Interviewer: An exposed phenylalanine sits among leucines and lysines on the helices of our target, a type III secretion system protein from Salmonella enterica.

The target's sequence is: MKSLHNFINFLVLLDEKKKVLSVHMSKGQEKLKNIQIQIAECQEHVLFLKQKMTSFYHSGEISREKLYRNIKNQGRVLYKQQMLEQKIIQLESEKLAENKIISQYQKEILKTDRKYQKLSLYINRQKRKKLLERNVSSENEIMEVVTYGRENYREKYS

The starting design, a 66-residue minibinder, is: MSRRRRDDDDDDDEFIDFDDEVDEAFDALFDALDRVQSDGGDDPDDDEVDDLAERVADAFAELRKR

How do they meet?

Designer: That phenylalanine, the target's Phe10, lies against the binder's second and third helices, which also reach the target's Tyr122 and nearby lysines. A binder loop lies along the target's Leu13 to Val20. Every structure and outcome here is a prediction, with no binding measurements behind it. Each trial is compared with the reference, the best design so far.

Interviewer: The binder's Phe60, in the third helix, rests on the target's Leu13. What does Phe60Leu do?

Designer: Predicted binding is unchanged, so the starting design remains the reference. Leucine touches the target's Phe10 as well as Leu13, suggesting that this nonpolar contact does not require a ring.

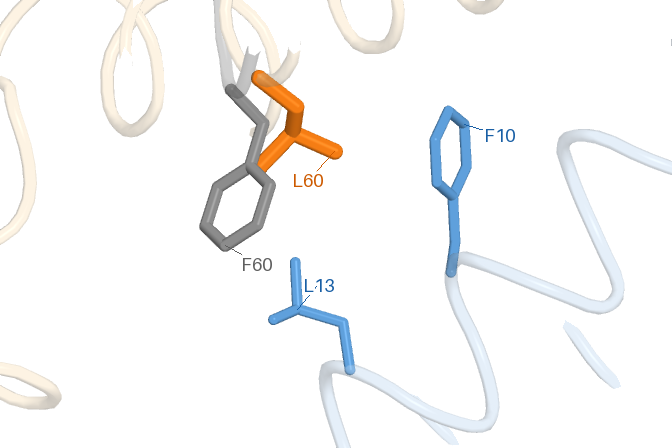
Phe60Leu beside the target's Phe10 and Leu13, with the old side chain gray, the new one orange and target residues blue. In every panel, a dashed line is a polar contact in that particular model; the text counts only contacts that most of the models share.

Interviewer: On the same helix, Ala57 touches the target's Phe10. What about Ala57Val?

Designer: It ranks about the same. Valine keeps that contact and reaches the target's Asn6. There seems to be room for it, but little reward.

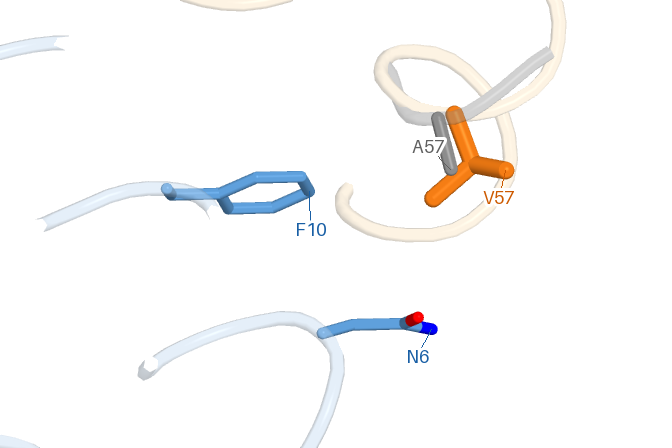
Ala57Val with the target's Asn6 and Phe10.

Interviewer: Now Phe26Leu, Val49Ile and Asp50Pro together. The binder's Phe26, in the second helix, meets the target's Phe10. In the third, Val49 meets the target's Phe7 and Tyr122, and Asp50 hydrogen-bonds to its Ser3.

Designer: The combination ranks worse. Ile49 keeps both partners, but Leu26 has no lasting contact and Pro50 loses the hydrogen bond. The binder's Asp46 also loses its bonds to the target's Tyr122 and Lys129. Reduced packing or proline straining the helix could be responsible, though the mutations cannot be judged separately.

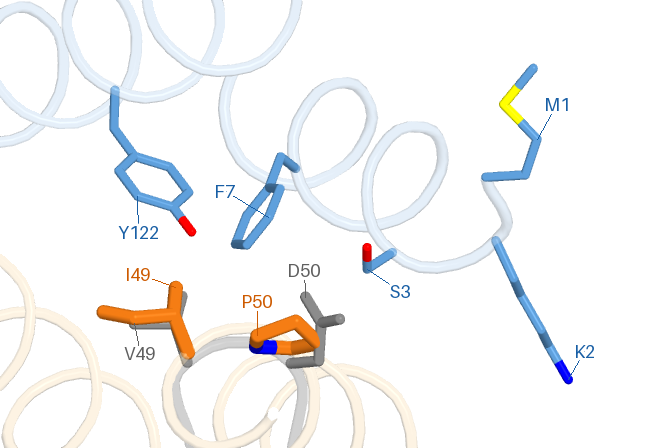
Val49Ile and Asp50Pro with the target's Ser3, Phe7 and Tyr122.

Interviewer: The binder's Phe30, in the second helix, lies against the target's Lys115, Lys118 and Leu119. How does Phe30Lys fare?

Designer: Predicted binding is greatly reduced, and no reliable binding arrangement emerges. The ring probably suits the leucine and the nonpolar stems of those lysines, whereas another lysine brings positive charge into an already positive patch.

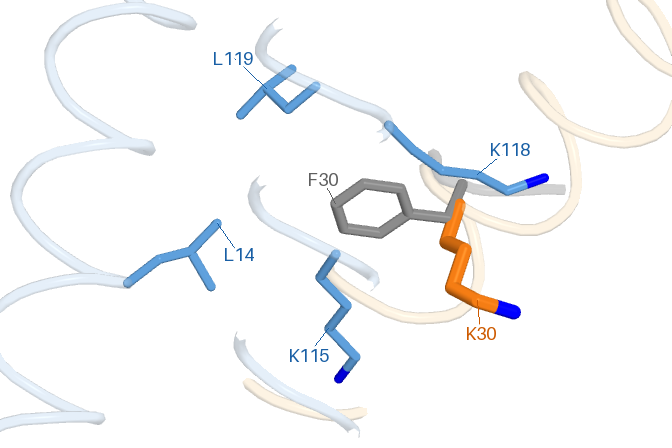
Phe30Lys with the target's Leu14, Lys115, Lys118 and Leu119.

Interviewer: Gly41, in a binder loop, has no regular partner on the target. Does Gly41Gln matter?

Designer: The ranking hardly moves. Glutamine only grazes the target's Arg125, probably too lightly to count.

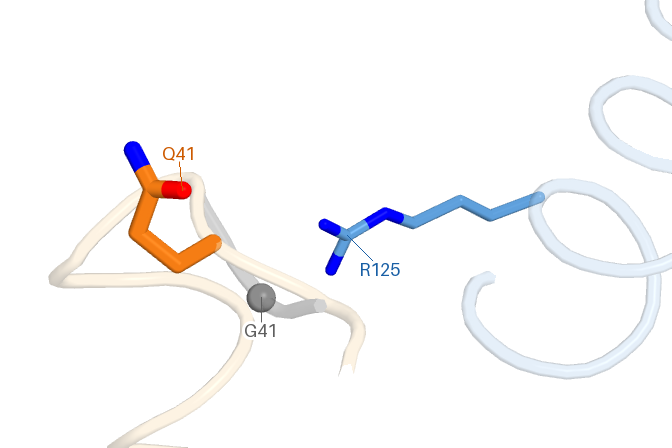
Gly41Gln near the target's Arg125.

Interviewer: In the third helix, Glu54 hydrogen-bonds to the target's Asn6. What happens with Glu54Asn?

Designer: Predicted binding stays level. Asparagine makes the hydrogen bond too, so the negative charge appears dispensable.

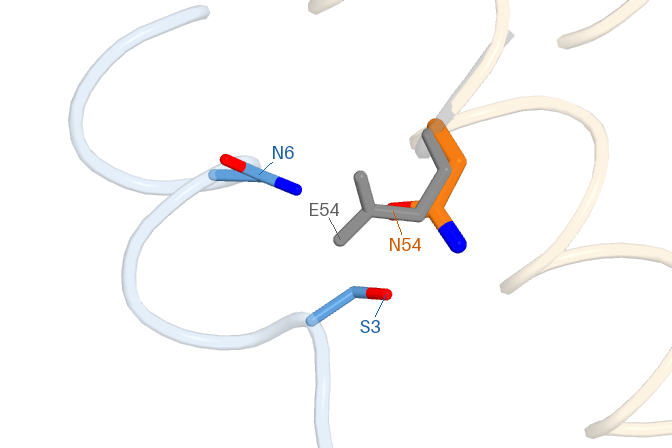
Glu54Asn with the target's Ser3 and Asn6.

Interviewer: And Glu54Ser, replacing that same partner of the target's Asn6?

Designer: This also ranks alongside the reference. Serine makes no consistent contact, which suggests that the hydrogen bond itself contributes little.

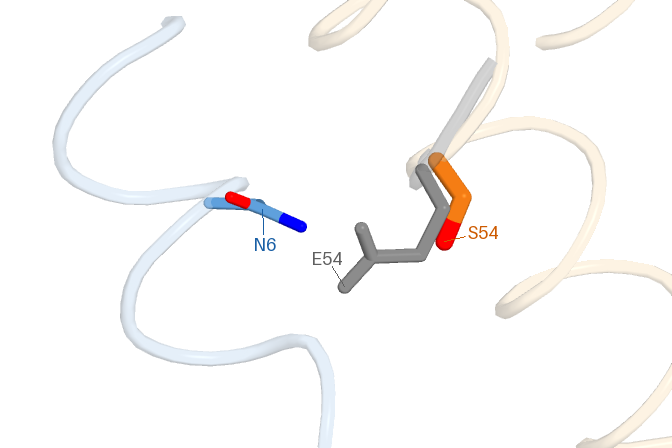
Ser54 from the Glu54Ser mutation near the target's Asn6.

Interviewer: Take Phe18Glu, Gln37Met and Asp50Thr together. The binder's loop residue Phe18 covers the target's Leu13, Leu14 and Lys17. Gln37, in the second helix, brushes the target's Lys118, Leu121, Tyr122 and Arg125, while Asp50 bonds to its Ser3.

Designer: Overall, predicted binding is unchanged. Glu18 loses its hold and Thr50 only skims the target's Ser3, but Met37 settles against its Leu121, Tyr122 and Arg125. Gains may offset losses, or these positions may simply matter little.

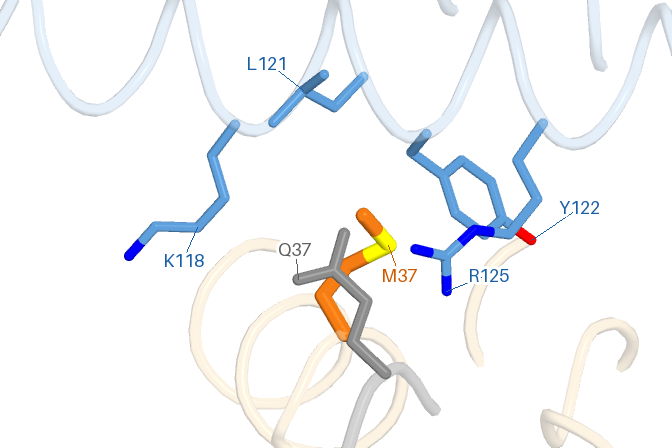
Gln37Met with the target's Lys118, Leu121, Tyr122 and Arg125.

Interviewer: Leu33, in the binder's second helix, leans on the target's Tyr122. What does Leu33Ile do?

Designer: It is predicted to improve binding and becomes the reference. Isoleucine touches the target's Lys118 as well as Tyr122, and the binder's Val36 now meets that tyrosine too. The target's Lys17 also switches its salt bridge from the binder's Asp17 to Asp23. Since leucine and isoleucine are the same size, branching nearer the backbone probably gives a closer fit.

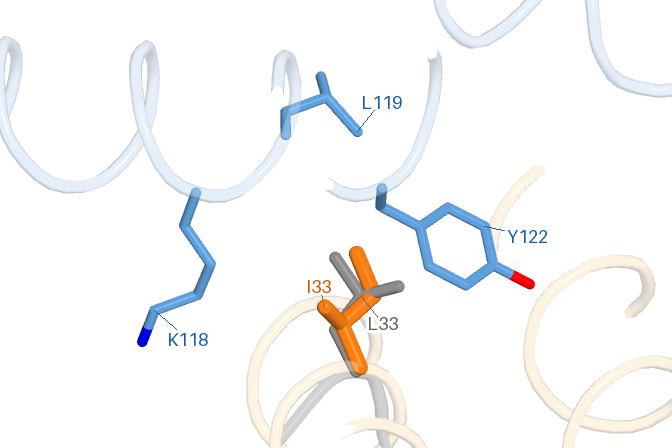
Leu33Ile with the target's Lys118, Leu119 and Tyr122.

Interviewer: With Ile33 in place, consider Ala53Ile. That alanine, in the third helix, sits against the target's Phe7 and Phe10.

Designer: It ranks far worse, and the binder has no dependable placement. The space beside those rings is probably too tight for isoleucine, however well its nonpolar character suits them.

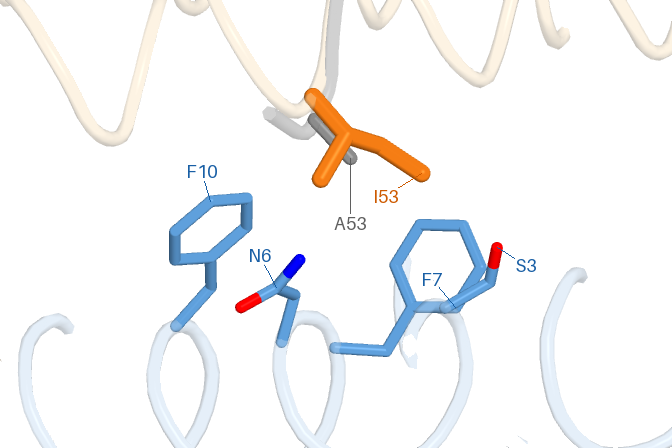
Ala53Ile with the target's Ser3, Asn6, Phe7 and Phe10.

Interviewer: What if Ala53His puts a ring where the alanine meets the target's Phe7 and Phe10?

Designer: That is a much poorer predicted binder. It docks differently, with histidine against the target's Asn9 and Phe10 and away from Phe7. Again, the original arrangement seems unable to accommodate the bulk.

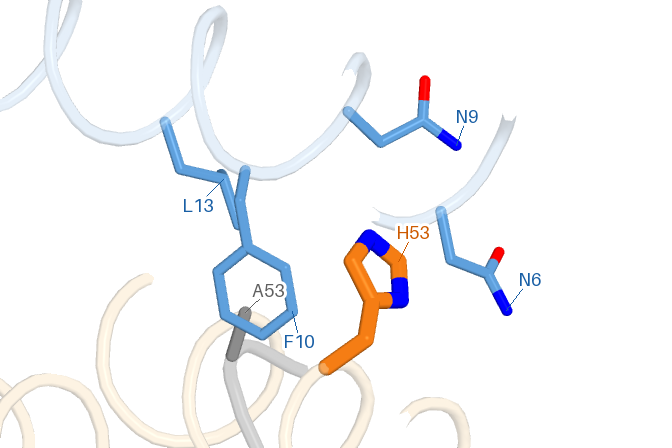
Ala53His with the target's Asn6, Asn9, Phe10 and Leu13, the old binder superimposed on the new pose.

Interviewer: Back to the binder's Ala57, on the target's Phe10. How about Ala57Ser?

Designer: Predicted binding is unaffected. Serine still touches the ring. Given the valine result, this position appears to accept modest side chains, polar or not.

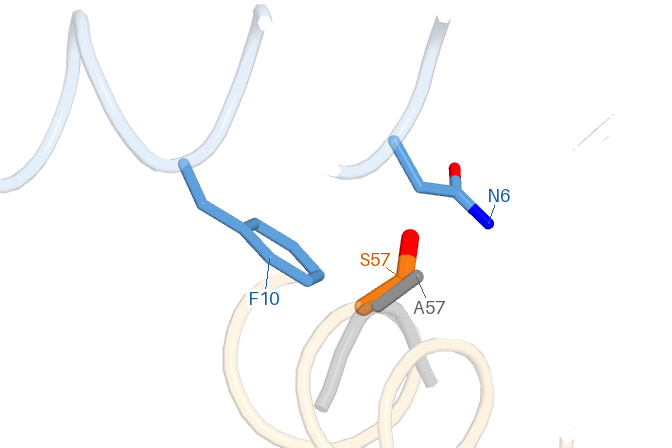
Ala57Ser with the target's Asn6 and Phe10.

Interviewer: In the starting design, the third helix's Asp46 hydrogen-bonds to the target's Tyr122 and forms a salt bridge with its Lys129. What follows from Asp46Ser?

Designer: It ranks about level with the reference. Serine makes only glancing contact with the target's Tyr122 and Gln126. The aspartate's bonds may be worth little because water competes for such partners.

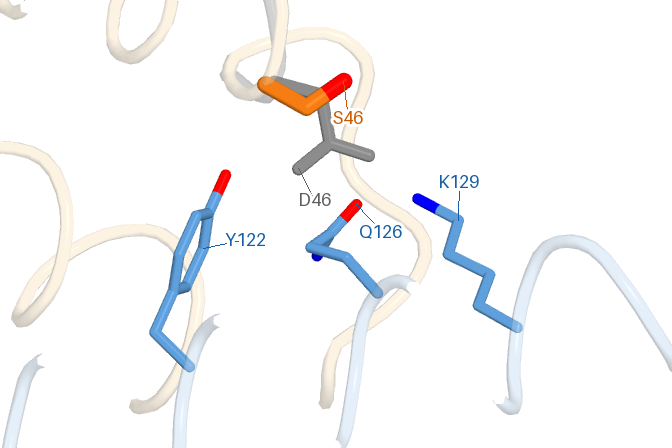
Asp46Ser with the target's Tyr122, Gln126 and Lys129.

Interviewer: And Ala53Ser, where the alanine touches the target's Phe7 and Phe10?

Designer: Predicted binding is unchanged, so the reference keeps alanine. Serine retains both contacts, presumably because it is nearly as small.

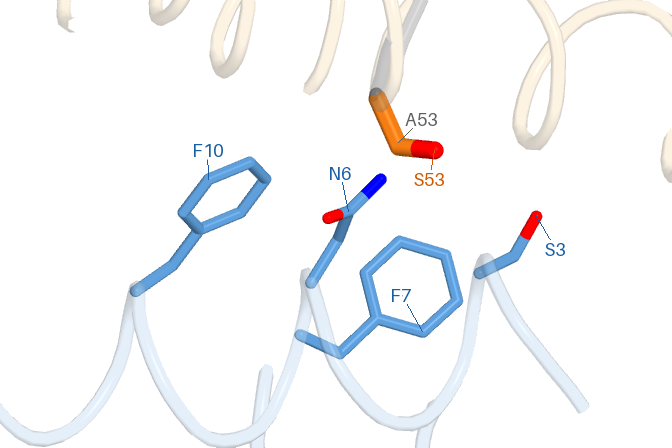
Ala53Ser with the target's Ser3, Asn6, Phe7 and Phe10.

Interviewer: The reference's Ile33 touches the target's Lys118 and Tyr122. What does Ile33Trp do?

Designer: It is predicted to impair binding. The binder shifts, and tryptophan keeps only the tyrosine contact. The binder's Val36 leaves that tyrosine, while its Asp43 gains contacts with the target's Tyr122 and Arg125. The large ring probably disrupts the close fit that isoleucine allows.

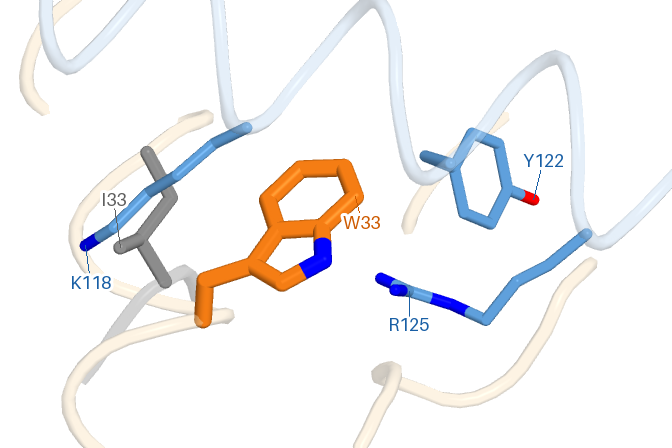
Ile33Trp with the target's Lys118, Tyr122 and Arg125, the old binder superimposed on the new pose.

Interviewer: How does Ala53Thr compare, again replacing the alanine against the target's Phe7 and Phe10?

Designer: It ranks far worse. Threonine touches both rings and the target's Asn6, while the binder's Val36 loses the target's Tyr122. Those contacts hardly explain so large a drop. Threonine is serine with an extra methyl group, so even that branch may crowd the site.

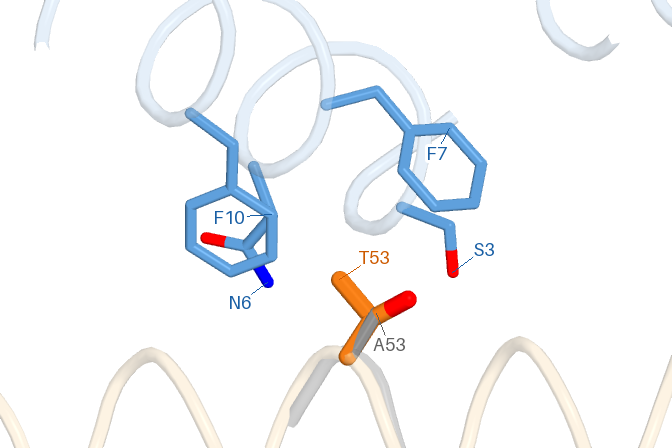
Ala53Thr with the target's Ser3, Asn6, Phe7 and Phe10.

Interviewer: Consider Phe15Arg, Phe30Asp and Ala53Glu together. The binder's loop residue Phe15 lies on the target's Glu16, Lys17 and Val20. Phe30 meets the target's Lys115, Lys118 and Leu119, and Ala53 its Phe7 and Phe10.

Designer: Predicted binding is sharply reduced, with no trustworthy arrangement of the complex. Each mutation puts a charge in place of a nonpolar contact. Earlier trials make positions 30 and 53 likely suspects, but none is isolated here.

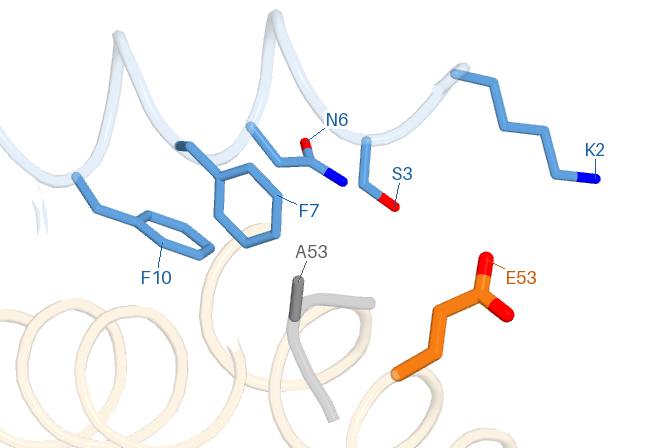
Ala53Glu near the target's Asn6, Phe7 and Phe10, with the variant superimposed on the earlier design's pose.

Interviewer: What about Leu29Met, Ala53Ser and Phe60Tyr? The binder's Leu29, in the second helix, touches the target's Phe10. Ala53 touches the target's Phe7 and Phe10, and Phe60 its Leu13.

Designer: This is a better predicted binder, and all three mutations join Ile33 in the reference. Met29 reaches both target phenylalanines. Ser53 keeps both and hydrogen-bonds to the target's Asn6, while Tyr60 stays on its Leu13. Flexible methionine may fit around the rings more fully, but no single mutation can take the credit. Ala53Ser alone makes no difference to the ranking, so the gain seems to need at least one of the others.

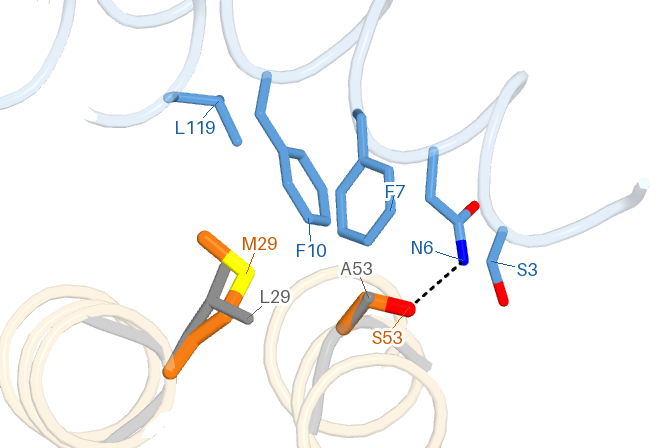
Ala53Ser and Leu29Met with the target's Asn6, Phe7, Phe10 and Leu119.

Interviewer: From that reference, take Ser2Leu, Phe30Asp and Val56Ala. The binder's Ser2, in its opening loop, has no steady partner. Phe30 lies on the target's Lys115, Lys118 and Leu119, and Val56, in the third helix, on its Phe10.

Designer: The set ranks far worse. Leu2 remains unengaged and Ala56 still touches the target's Phe10. Asp30 forms a salt bridge with the target's Lys118 but loses Leu119. The binder shifts, and its Phe15 leaves the target's Leu13, Glu16 and Lys17. A complementary charge probably cannot replace the ring's packing, although the other mutations may contribute.

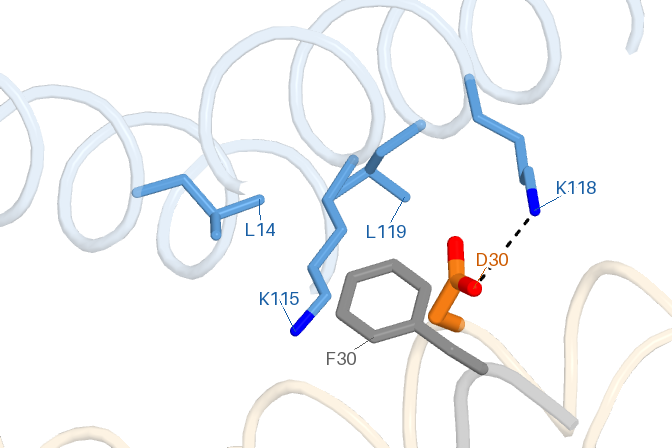
Phe30Asp with the target's Leu14, Lys115, Lys118 and Leu119.

Interviewer: Which design comes out best?

Designer: The one carrying Leu29Met, Leu33Ile, Ala53Ser and Phe60Tyr. It ranks far better than the start, and its interface is predicted with confidence.

Its sequence is: MSRRRRDDDDDDDEFIDFDDEVDEAFDAMFDAIDRVQSDGGDDPDDDEVDDLSERVADAYAELRKR

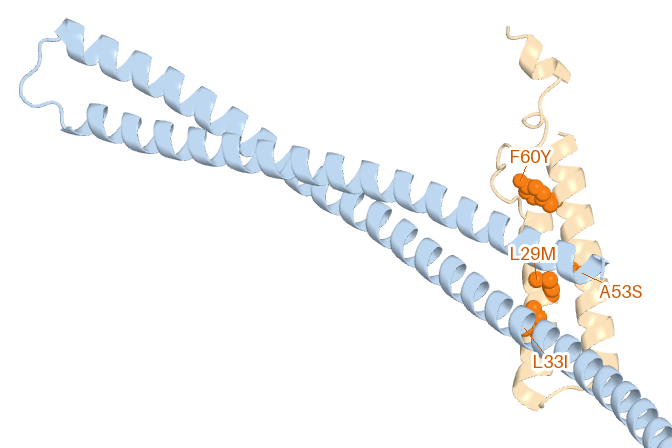
The final complex, with the target pale blue, the binder pale orange and side chains that differ from the start shown as orange spheres.

Interviewer: So what does this target want from a binder?

Designer: The predictions favor close nonpolar packing around the target's Phe7, Phe10, Leu119 and Tyr122. On the binder, that means keeping phenylalanine at 30, with isoleucine at 33 in preference to leucine or tryptophan. Position 53 needs to stay very small, as alanine or serine. Methionine at 29 and tyrosine at 60 are favored together with Ser53. The binder's Phe26, Val49 and Val56 complete the packing, and its Phe15 and Phe18 cover the patch around the target's Leu13 and Lys17, though none is tested alone.

Acidic binder residues complement the target's surrounding lysines and arginine, but the polar contacts at binder positions 46 and 54 appear optional, and 57 accepts alanine, serine or valine. Above all, the predictions argue against charge at binder position 30, a bulky ring at 33 and anything larger than serine at 53.